# Editing an antibody against a peptide synthetase carrier domain

The target was a carrier domain of nonribosomal peptide synthetase 2 from the fungus Cochliobolus heterostrophus, and the binder was an antibody Fv.

Target sequence: ELLSQWERDVSQLLIRMLATSSDKLKRTSSFFNLGIDSVSAIRFCSELRKAGLGDYSVSEVLKHPSIASLASLKKLQS

Starting design: VH: EVQLVESGGGLVQPGGSLRLSCAASGLTIRKQVMSWVRQAPGKGLEWVSVFDDDDNTNNADSVKGRFTISRDNSKNTLYLQMNSLRAEDTAVYYCARLRSFLGLDVWGQGTTVTVSS VL: DIQMTQSPSSLSASVGDRVTITCRASQSIRNNLNWYQQKPGKAPKLLIYAASSLKSGVPSRFSGSGSGTDFTLTISSLQPEDFAIYYCQEFNDDDYPLTFGPGTKVDIK

Predicted starting complex, target first:
């Protein structure tokens, strides 16, 4: 299962943030099922920005609640 | 292609000053956490300073009070103002992008600062 | 502040050898450990982040392992282009300073 570098990086962020394992996190896994709520979505957005993985609003994360869906917004910083 | 290009190094006497520049292309410096890392001749890597994405700065204890990191968003350029230079500041100075736990993933080629009588 | 050590400080190896380099932190940093390669006259290059995650474009003969305080970089079959200095580096929970290990030099035998 090939993932883009962005997707691999976001996976590692989520594993680190949510204390989950790589074998339980798929690119289509719902953030909500992993335990993200409106409060932790704020933290997730902050962590994405700090890691240079994109500048997302909480609304965008909640509307695109998987790595694959969030990737569709194409907000990568270079 | 993302590139960082440092300039402004040179030979300077102890007590002198230099300003290093890091011109970025392929990335917007305002949205990045940017860092200076140095390497004395024959020695390891030493973190020097950081300018984060909230406009906060932090300096290593060895340079605190003497070095000031800054940026000019209109020129897409990071700076390191080095004052009160000492012989132990002699090093190659690298500009690099810091991506949190993902590390320093983009580096410039470095610019050499020599502090000598 | 976190202190980092590396072992060995230098080693000599032949092309094709398996090479193992260790890095130790003075306190637990979980998996917040990165590895860099630096060739003479060049800037460092990030190889591995989060202890074991290989950066895109880095050959698969490189691998990282460990968590907590003890970490290992392994080169499964050393190639001519791998003769370099290798540095570990911590950035535990976004706390400054960043601390590099002292480096391990890998030389031609």

The site comprised the helical residues Q5, D9, Q12, L13, R16, E47 and R49 to A51, with G52, L53, D55, Q77 and S78 in loops. Target residues appear here without a prefix, while H: and L: mark the antibody's heavy and light chains, each numbered sequentially. Nothing was assayed, and every structure and effect on binding was a model's prediction.

## 1. Mutant L:N92→D/L:D93→Y

Introduced into the starting design, L:N92→D/L:D93→Y produced a large predicted loss in binding. In CDR-L3, L:D93 had formed a salt bridge with R16, whereas L:N92 had no stable partner. The mutant could not be placed reliably on the target, so its contacts were unknown. Moving the carboxylate one position along may have left R16 without a well-placed counter-charge. Neither edit was kept.

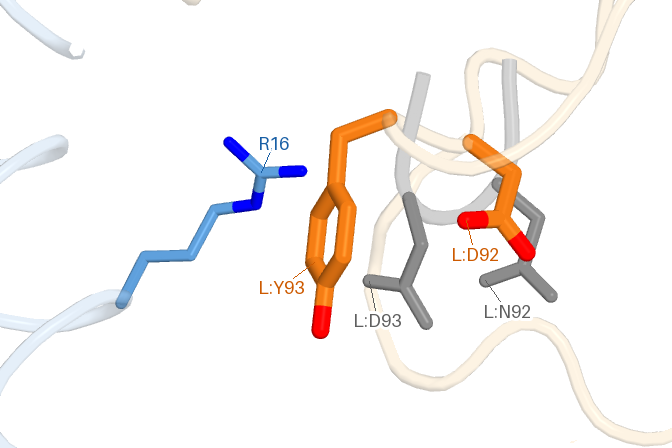
L:N92→D/L:D93→Y near R16, overlaid on the earlier design's pose, with old side chains gray, new ones orange and target residues blue. In every panel, a dashed line is a polar contact in that particular model; only those that persist from model to model count as bonds in the text.

## 2. Mutant H:S100→I/H:F101→L/L:D93→Y

Carrying H:S100→I/H:F101→L/L:D93→Y, the Fv was predicted to bind far more weakly than the starting design. In CDR-H3, H:S100 had rested against K50 and A51, and the ring of H:F101 against Q12, L13 and R16. No dependable complex emerged. A branched side chain may have crowded the first site and leucine underfilled the second, but the acid facing R16 had also gone, so the cause could not be isolated.

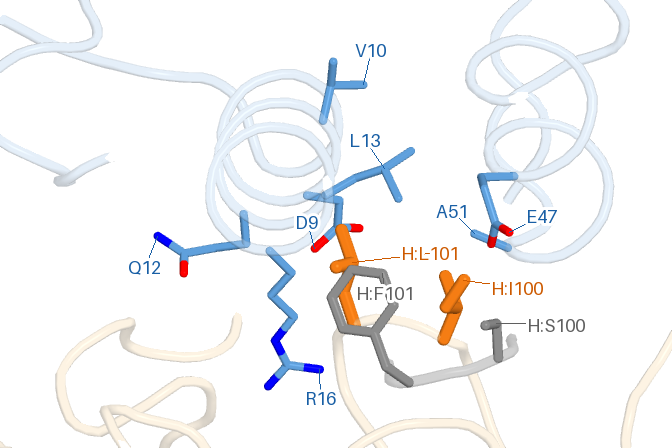
H:S100→I/H:F101→L with Q12, L13, R16 and A51.

## 3. Mutant H:D53→N/H:L102→G/L:D94→E

Predicted affinity for H:D53→N/H:L102→G/L:D94→E fell sharply. H:D53 in CDR-H2 had paired with R49, H:L102 had lain against D9 and L53, and L:D94 had paired with K50, close to the like-charged E47. The mutant's position on the target was uncertain. Asparagine removed a charge and glycine a hydrophobic side chain, either plausibly more disruptive than lengthening an acid.

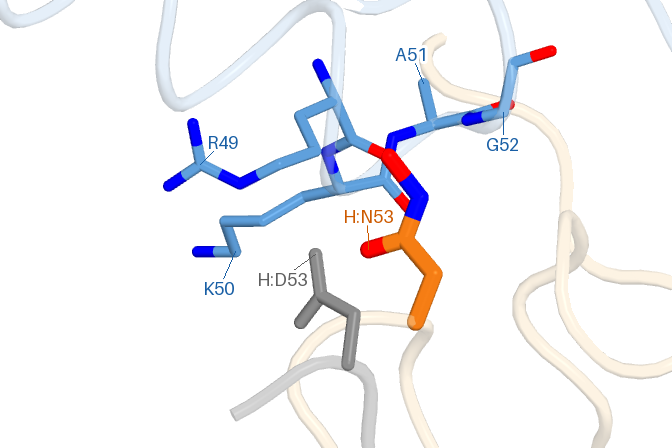
H:D53→N beside R49 and K50.

## 4. Mutant H:L27→Q/L:Y49→W/L:A50→L

In the starting design, H:L27→Q/L:Y49→W/L:A50→L caused a large computed loss in binding. H:L27 had contacted S78. The framework residue L:Y49 had hydrogen-bonded to D9 and leaned on Q12, which L:A50 only grazed. With no trustworthy model of the complex, one could only infer that two bulkier neighbours, and the loss of the tyrosine hydroxyl, might suit this helix poorly.

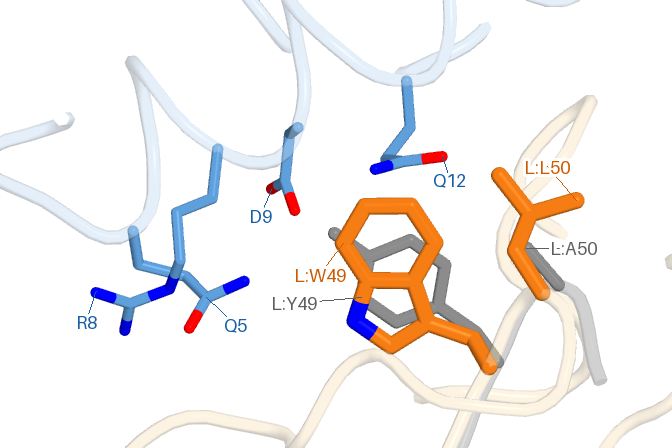
L:Y49→W/L:A50→L with Q5, R8, D9 and Q12.

## 5. Mutant H:T28→S/L:N32→M

With H:T28→S/L:N32→M, the Fv was expected to bind about as well as the starting design. In CDR-L1, L:N32 had hydrogen-bonded to R16, and methionine packed against that arginine instead, apparently an even exchange. H:S28 gave up the threonine's faint contact with S78, while H:D53 newly touched K50. The starting design remained the best design so far.

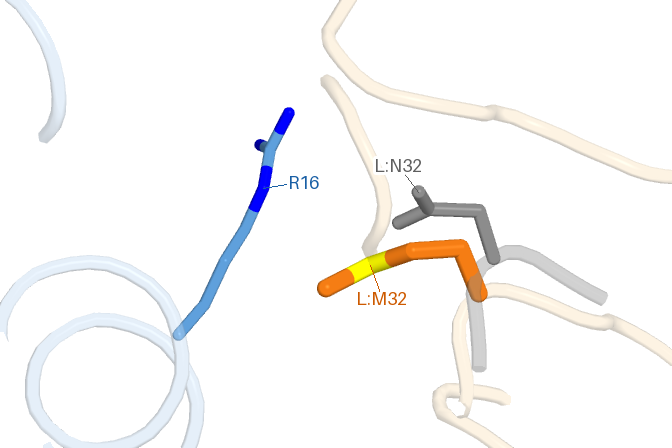
L:N32→M beside R16.

## 6. Mutant H:R99→Y/H:F101→M

Modelled affinity for H:R99→Y/H:F101→M dropped steeply. H:R99 had lain against A51 and hydrogen-bonded to the backbone of A51 and G52, where a helix gives way to a loop. The mutant found no reliable placement. Arginine suits the exposed carbonyls at a helix end in a way tyrosine can hardly imitate, although exchanging the H:F101 ring for a flexible chain could equally have been responsible.

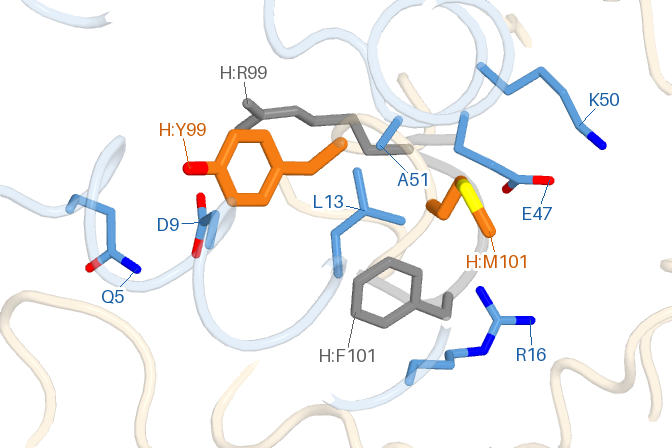
H:R99→Y/H:F101→M overlaid on the earlier design's pose, with L13, R16, K50 and A51.

## 7. Mutant H:R97→L/H:L102→Y

Added to the starting design, H:R97→L/H:L102→Y led to a large predicted loss in binding. H:R97 had only brushed S78, while H:L102 had sat against D9 and L53. The new contacts could not be established. Tyrosine may have been too bulky there, or removing the arginine at the base of CDR-H3 may have altered the loop's shape.

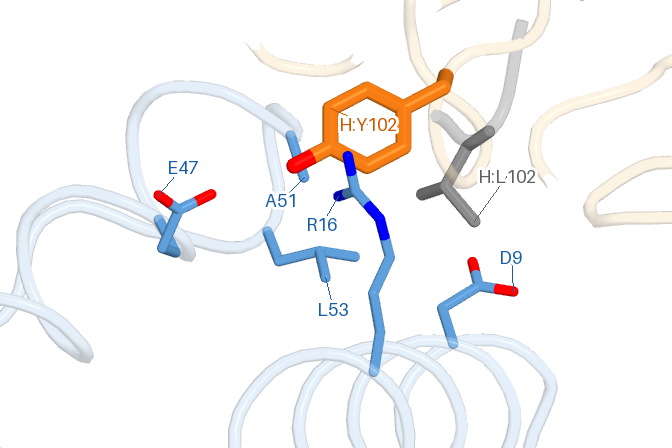
H:L102→Y overlaid on the earlier design's pose, near D9, A51 and L53.

## 8. Mutant H:Q32→H/L:N32→D

Carrying H:Q32→H/L:N32→D, the Fv was predicted to bind more strongly than the starting design. In CDR-H1, glutamine had scarcely reached S78, but histidine packed against it and hydrogen-bonded to its backbone. L:D32 turned the hydrogen bond with R16 into a salt bridge, adding a complementary charge that neither asparagine nor methionine had offered. H:R99 also paired with D9 and released G52. Either edit could have contributed, and both were carried forward.

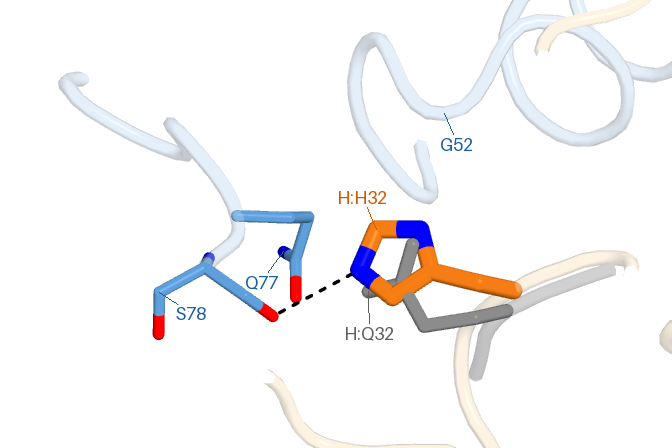
H:Q32→H with G52, Q77 and S78.

## 9. Mutant H:K31→R/L:K55→Q/L:Y96→E

Predicted affinity for H:K31→R/L:K55→Q/L:Y96→E rose above that of mutant 8. H:K31 had grazed Q77, and arginine made similarly light contact with R49, D55, Q77 and S78. Neither light-chain position engaged the target steadily, before or after. Elsewhere, H:S100 gained a backbone-to-backbone hydrogen bond with K50, L:D94 no longer lay close to E47, and L:S56 lost Q5. The edited residues' own contacts explained little, so a small resettling of the interface may have been responsible. This became the best design so far.

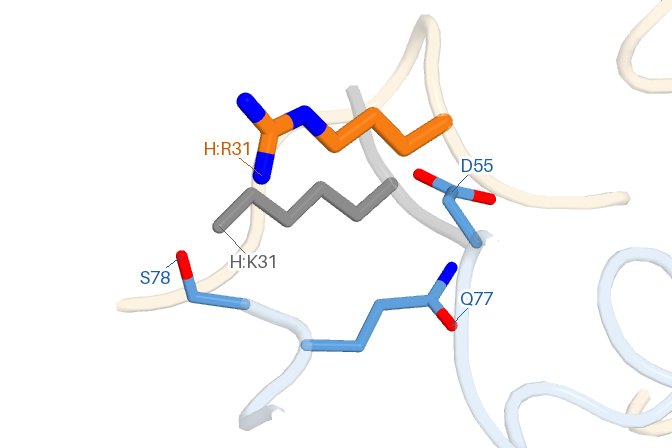
H:K31→R with D55, Q77 and S78.

## 10. Mutant H:D55→R/L:D93→Y

Introduced into mutant 9, H:D55→R/L:D93→Y produced a predicted gain in binding. Neither residue at H:55 had a stable target contact, and L:Y93 traded the salt bridge with R16 for a glancing contact with E47. Around them, L:N31 hydrogen-bonded to R16, H:V33 met K50, and H:D52 paired with R49 as H:D53 let go. H:R99 lost its bridge to D9.

The same tyrosine had appeared in mutants 1 and 2, both predicted to bind far more weakly. L:D32 now supplied a counter-charge for R16, which may have made L:D93 dispensable, although the accompanying edits also differed. Both edits were carried forward.

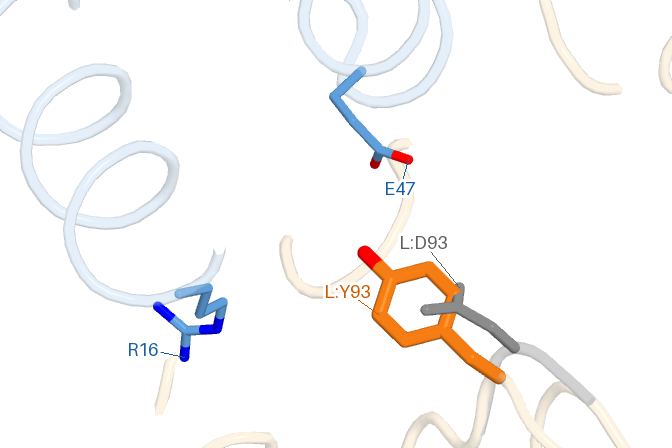
L:D93→Y with R16 and E47.

## 11. Mutant H:F101→L/L:D95→L

Bearing H:F101→L/L:D95→L, the Fv was expected to bind far more weakly than mutant 10. H:L101 still touched L13 and R16 but no longer reached Q12, and L:95 had no lasting contact as either residue. H:R31 moved against the like-charged R49, while H:H32 lost Q77 and its hydrogen bond to S78, and H:V33 lost K50. Leucine probably covered the helix less well than the ring, though an indirect effect of L:D95→L remained possible.

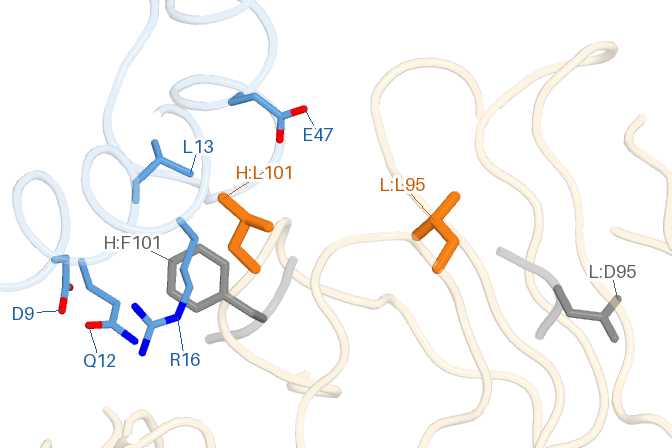
H:F101→L/L:D95→L with Q12, L13, R16 and E47.

## 12. Mutant H:H32→L/H:F101→A

Computed affinity for H:H32→L/H:F101→A fell far below that of mutant 10. H:L32, lacking a polar side chain, left Q77 and S78 and only skimmed R49. H:A101 retained R16 but lost Q12 and L13. H:L102 also parted from L53, and L:N31 from R16. New contacts from H:R31 and H:D54 to R49 apparently could not offset the weakening of two separate patches.

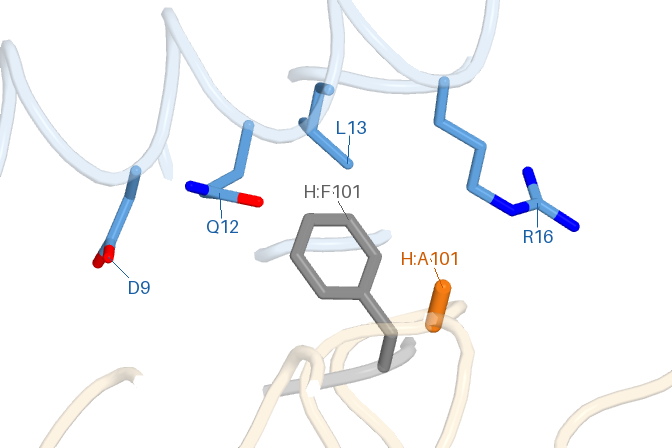
H:F101→A with D9, Q12, L13 and R16.

## 13. Mutant H:D52→Q/L:Y93→R

In mutant 10, H:D52→Q/L:Y93→R brought a predicted loss in binding, milder than the preceding two. H:D52 had paired with R49 and packed against K50, whereas glutamine made only a backbone hydrogen bond to R49. L:R93 found no partner, and L:N31 lost R16. Gains elsewhere included a bridge from H:R99 to D9. Both edits made the Fv more positive opposite a largely basic surface, a plausible reason for the decline.

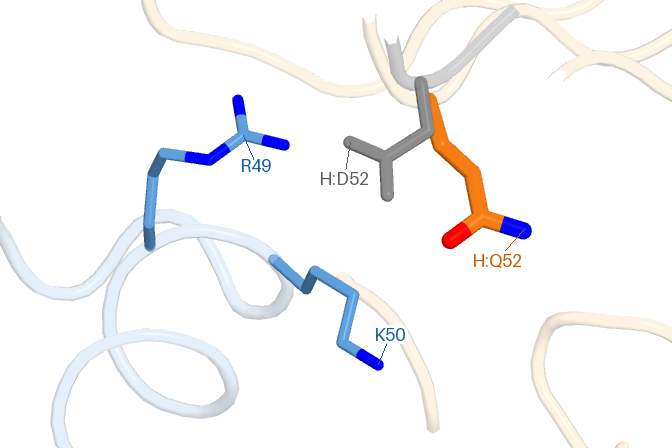
H:D52→Q beside R49 and K50.

## 14. Mutant H:R31→Y/L:R30→E

With H:R31→Y/L:R30→E, the Fv was predicted to be a much weaker binder than mutant 10. There, H:R31 had formed a salt bridge with the target's D55, which tyrosine replaced with packing on Q77. L:R30→E removed a like charge near R16, seemingly a helpful change, yet the glutamate made no steady contact. L:N31 lost its hydrogen bonds to Q12 and R16, and H:L102 lost L53, although L:Y93 now bonded to R16. The missing bridge or a disturbed CDR-L1 could have accounted for the result.

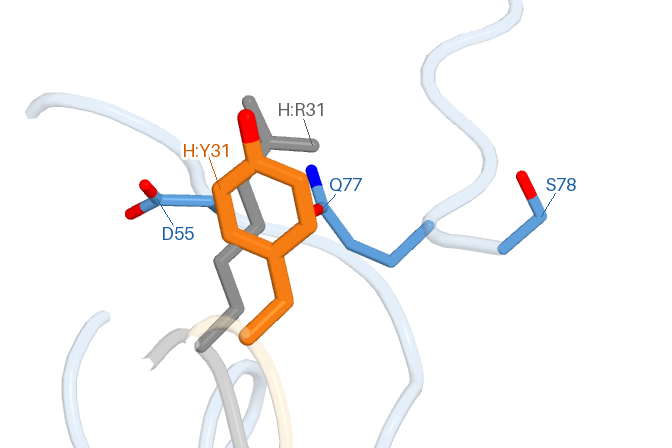
H:R31→Y with D55, Q77 and S78.

## 15. Mutant H:D52→N/H:F101→P/H:L102→W

Predicted affinity for H:D52→N/H:F101→P/H:L102→W dropped far below that of mutant 10. H:N52 held neither R49 nor K50, and H:P101 kept only R16. H:W102 extended the leucine's contacts with D9 and L53 to L13 and A51, but H:S100 lost A51 and H:H32 lost Q77. The broader packing apparently did not compensate for losing the acid and the phenyl ring, and proline may also have distorted the loop.

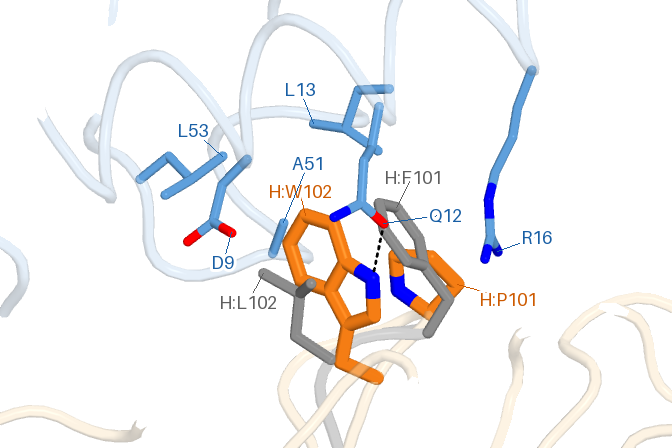
H:F101→P/H:L102→W with D9, L13, R16, A51 and L53.

## The resulting design

Mutant 10 was the best design overall, with a confidently modelled interface and far better predicted binding than the start. It carried H:K31→R/H:Q32→H/H:D55→R/L:N32→D/L:K55→Q/L:D93→Y/L:Y96→E.

Final design: VH: EVQLVESGGGLVQPGGSLRLSCAASGLTIRRHVMSWVRQAPGKGLEWVSVFDDDRNTNNADSVKGRFTISRDNSKNTLYLQMNSLRAEDTAVYYCARLRSFLGLDVWGQGTTVTVSS VL: DIQMTQSPSSLSASVGDRVTITCRASQSIRNDLNWYQQKPGKAPKLLIYAASSLQSGVPSRFSGSGSGTDFTLTISSLQPEDFAIYYCQEFNYDDEPLTFGPGTKVDIK

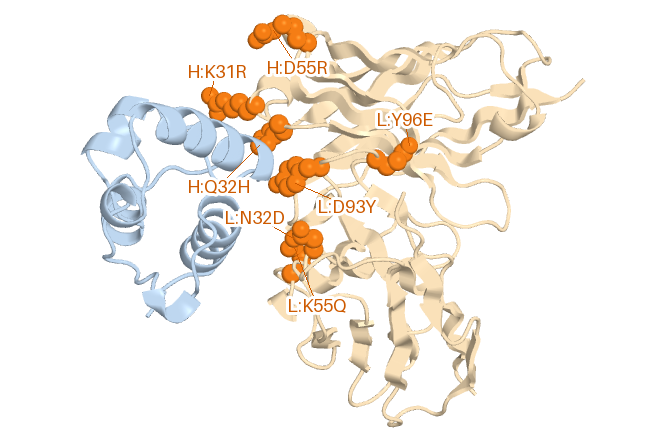
The final complex, with the target pale blue, the binder pale orange and side chains differing from the start as orange spheres.

## What the target wanted from a binder

Because edits came in groups, each preference was an inference. The predictions favored a CDR-H3 with phenylalanine at H:101 across Q12, L13 and R16, leucine at H:102 against D9 and L53, and H:R99 and the small H:S100 bonding to the backbone at A51 and K50. Around this core they favored complementary charges: aspartate at L:32 for R16, aspartate at H:52 for R49, and arginine at H:31 for D55. Polar side chains completed the interface, with H:H32 on Q77 and S78, L:N31 on Q12 and R16, and L:Y49 on Q5 and D9.

The predictions disfavored replacing the H:F101 ring, swapping H:L102 for glycine or an aromatic residue, adding bulk at L:49 and L:50, and removing an acid from R16 or R49 without another well placed to take over.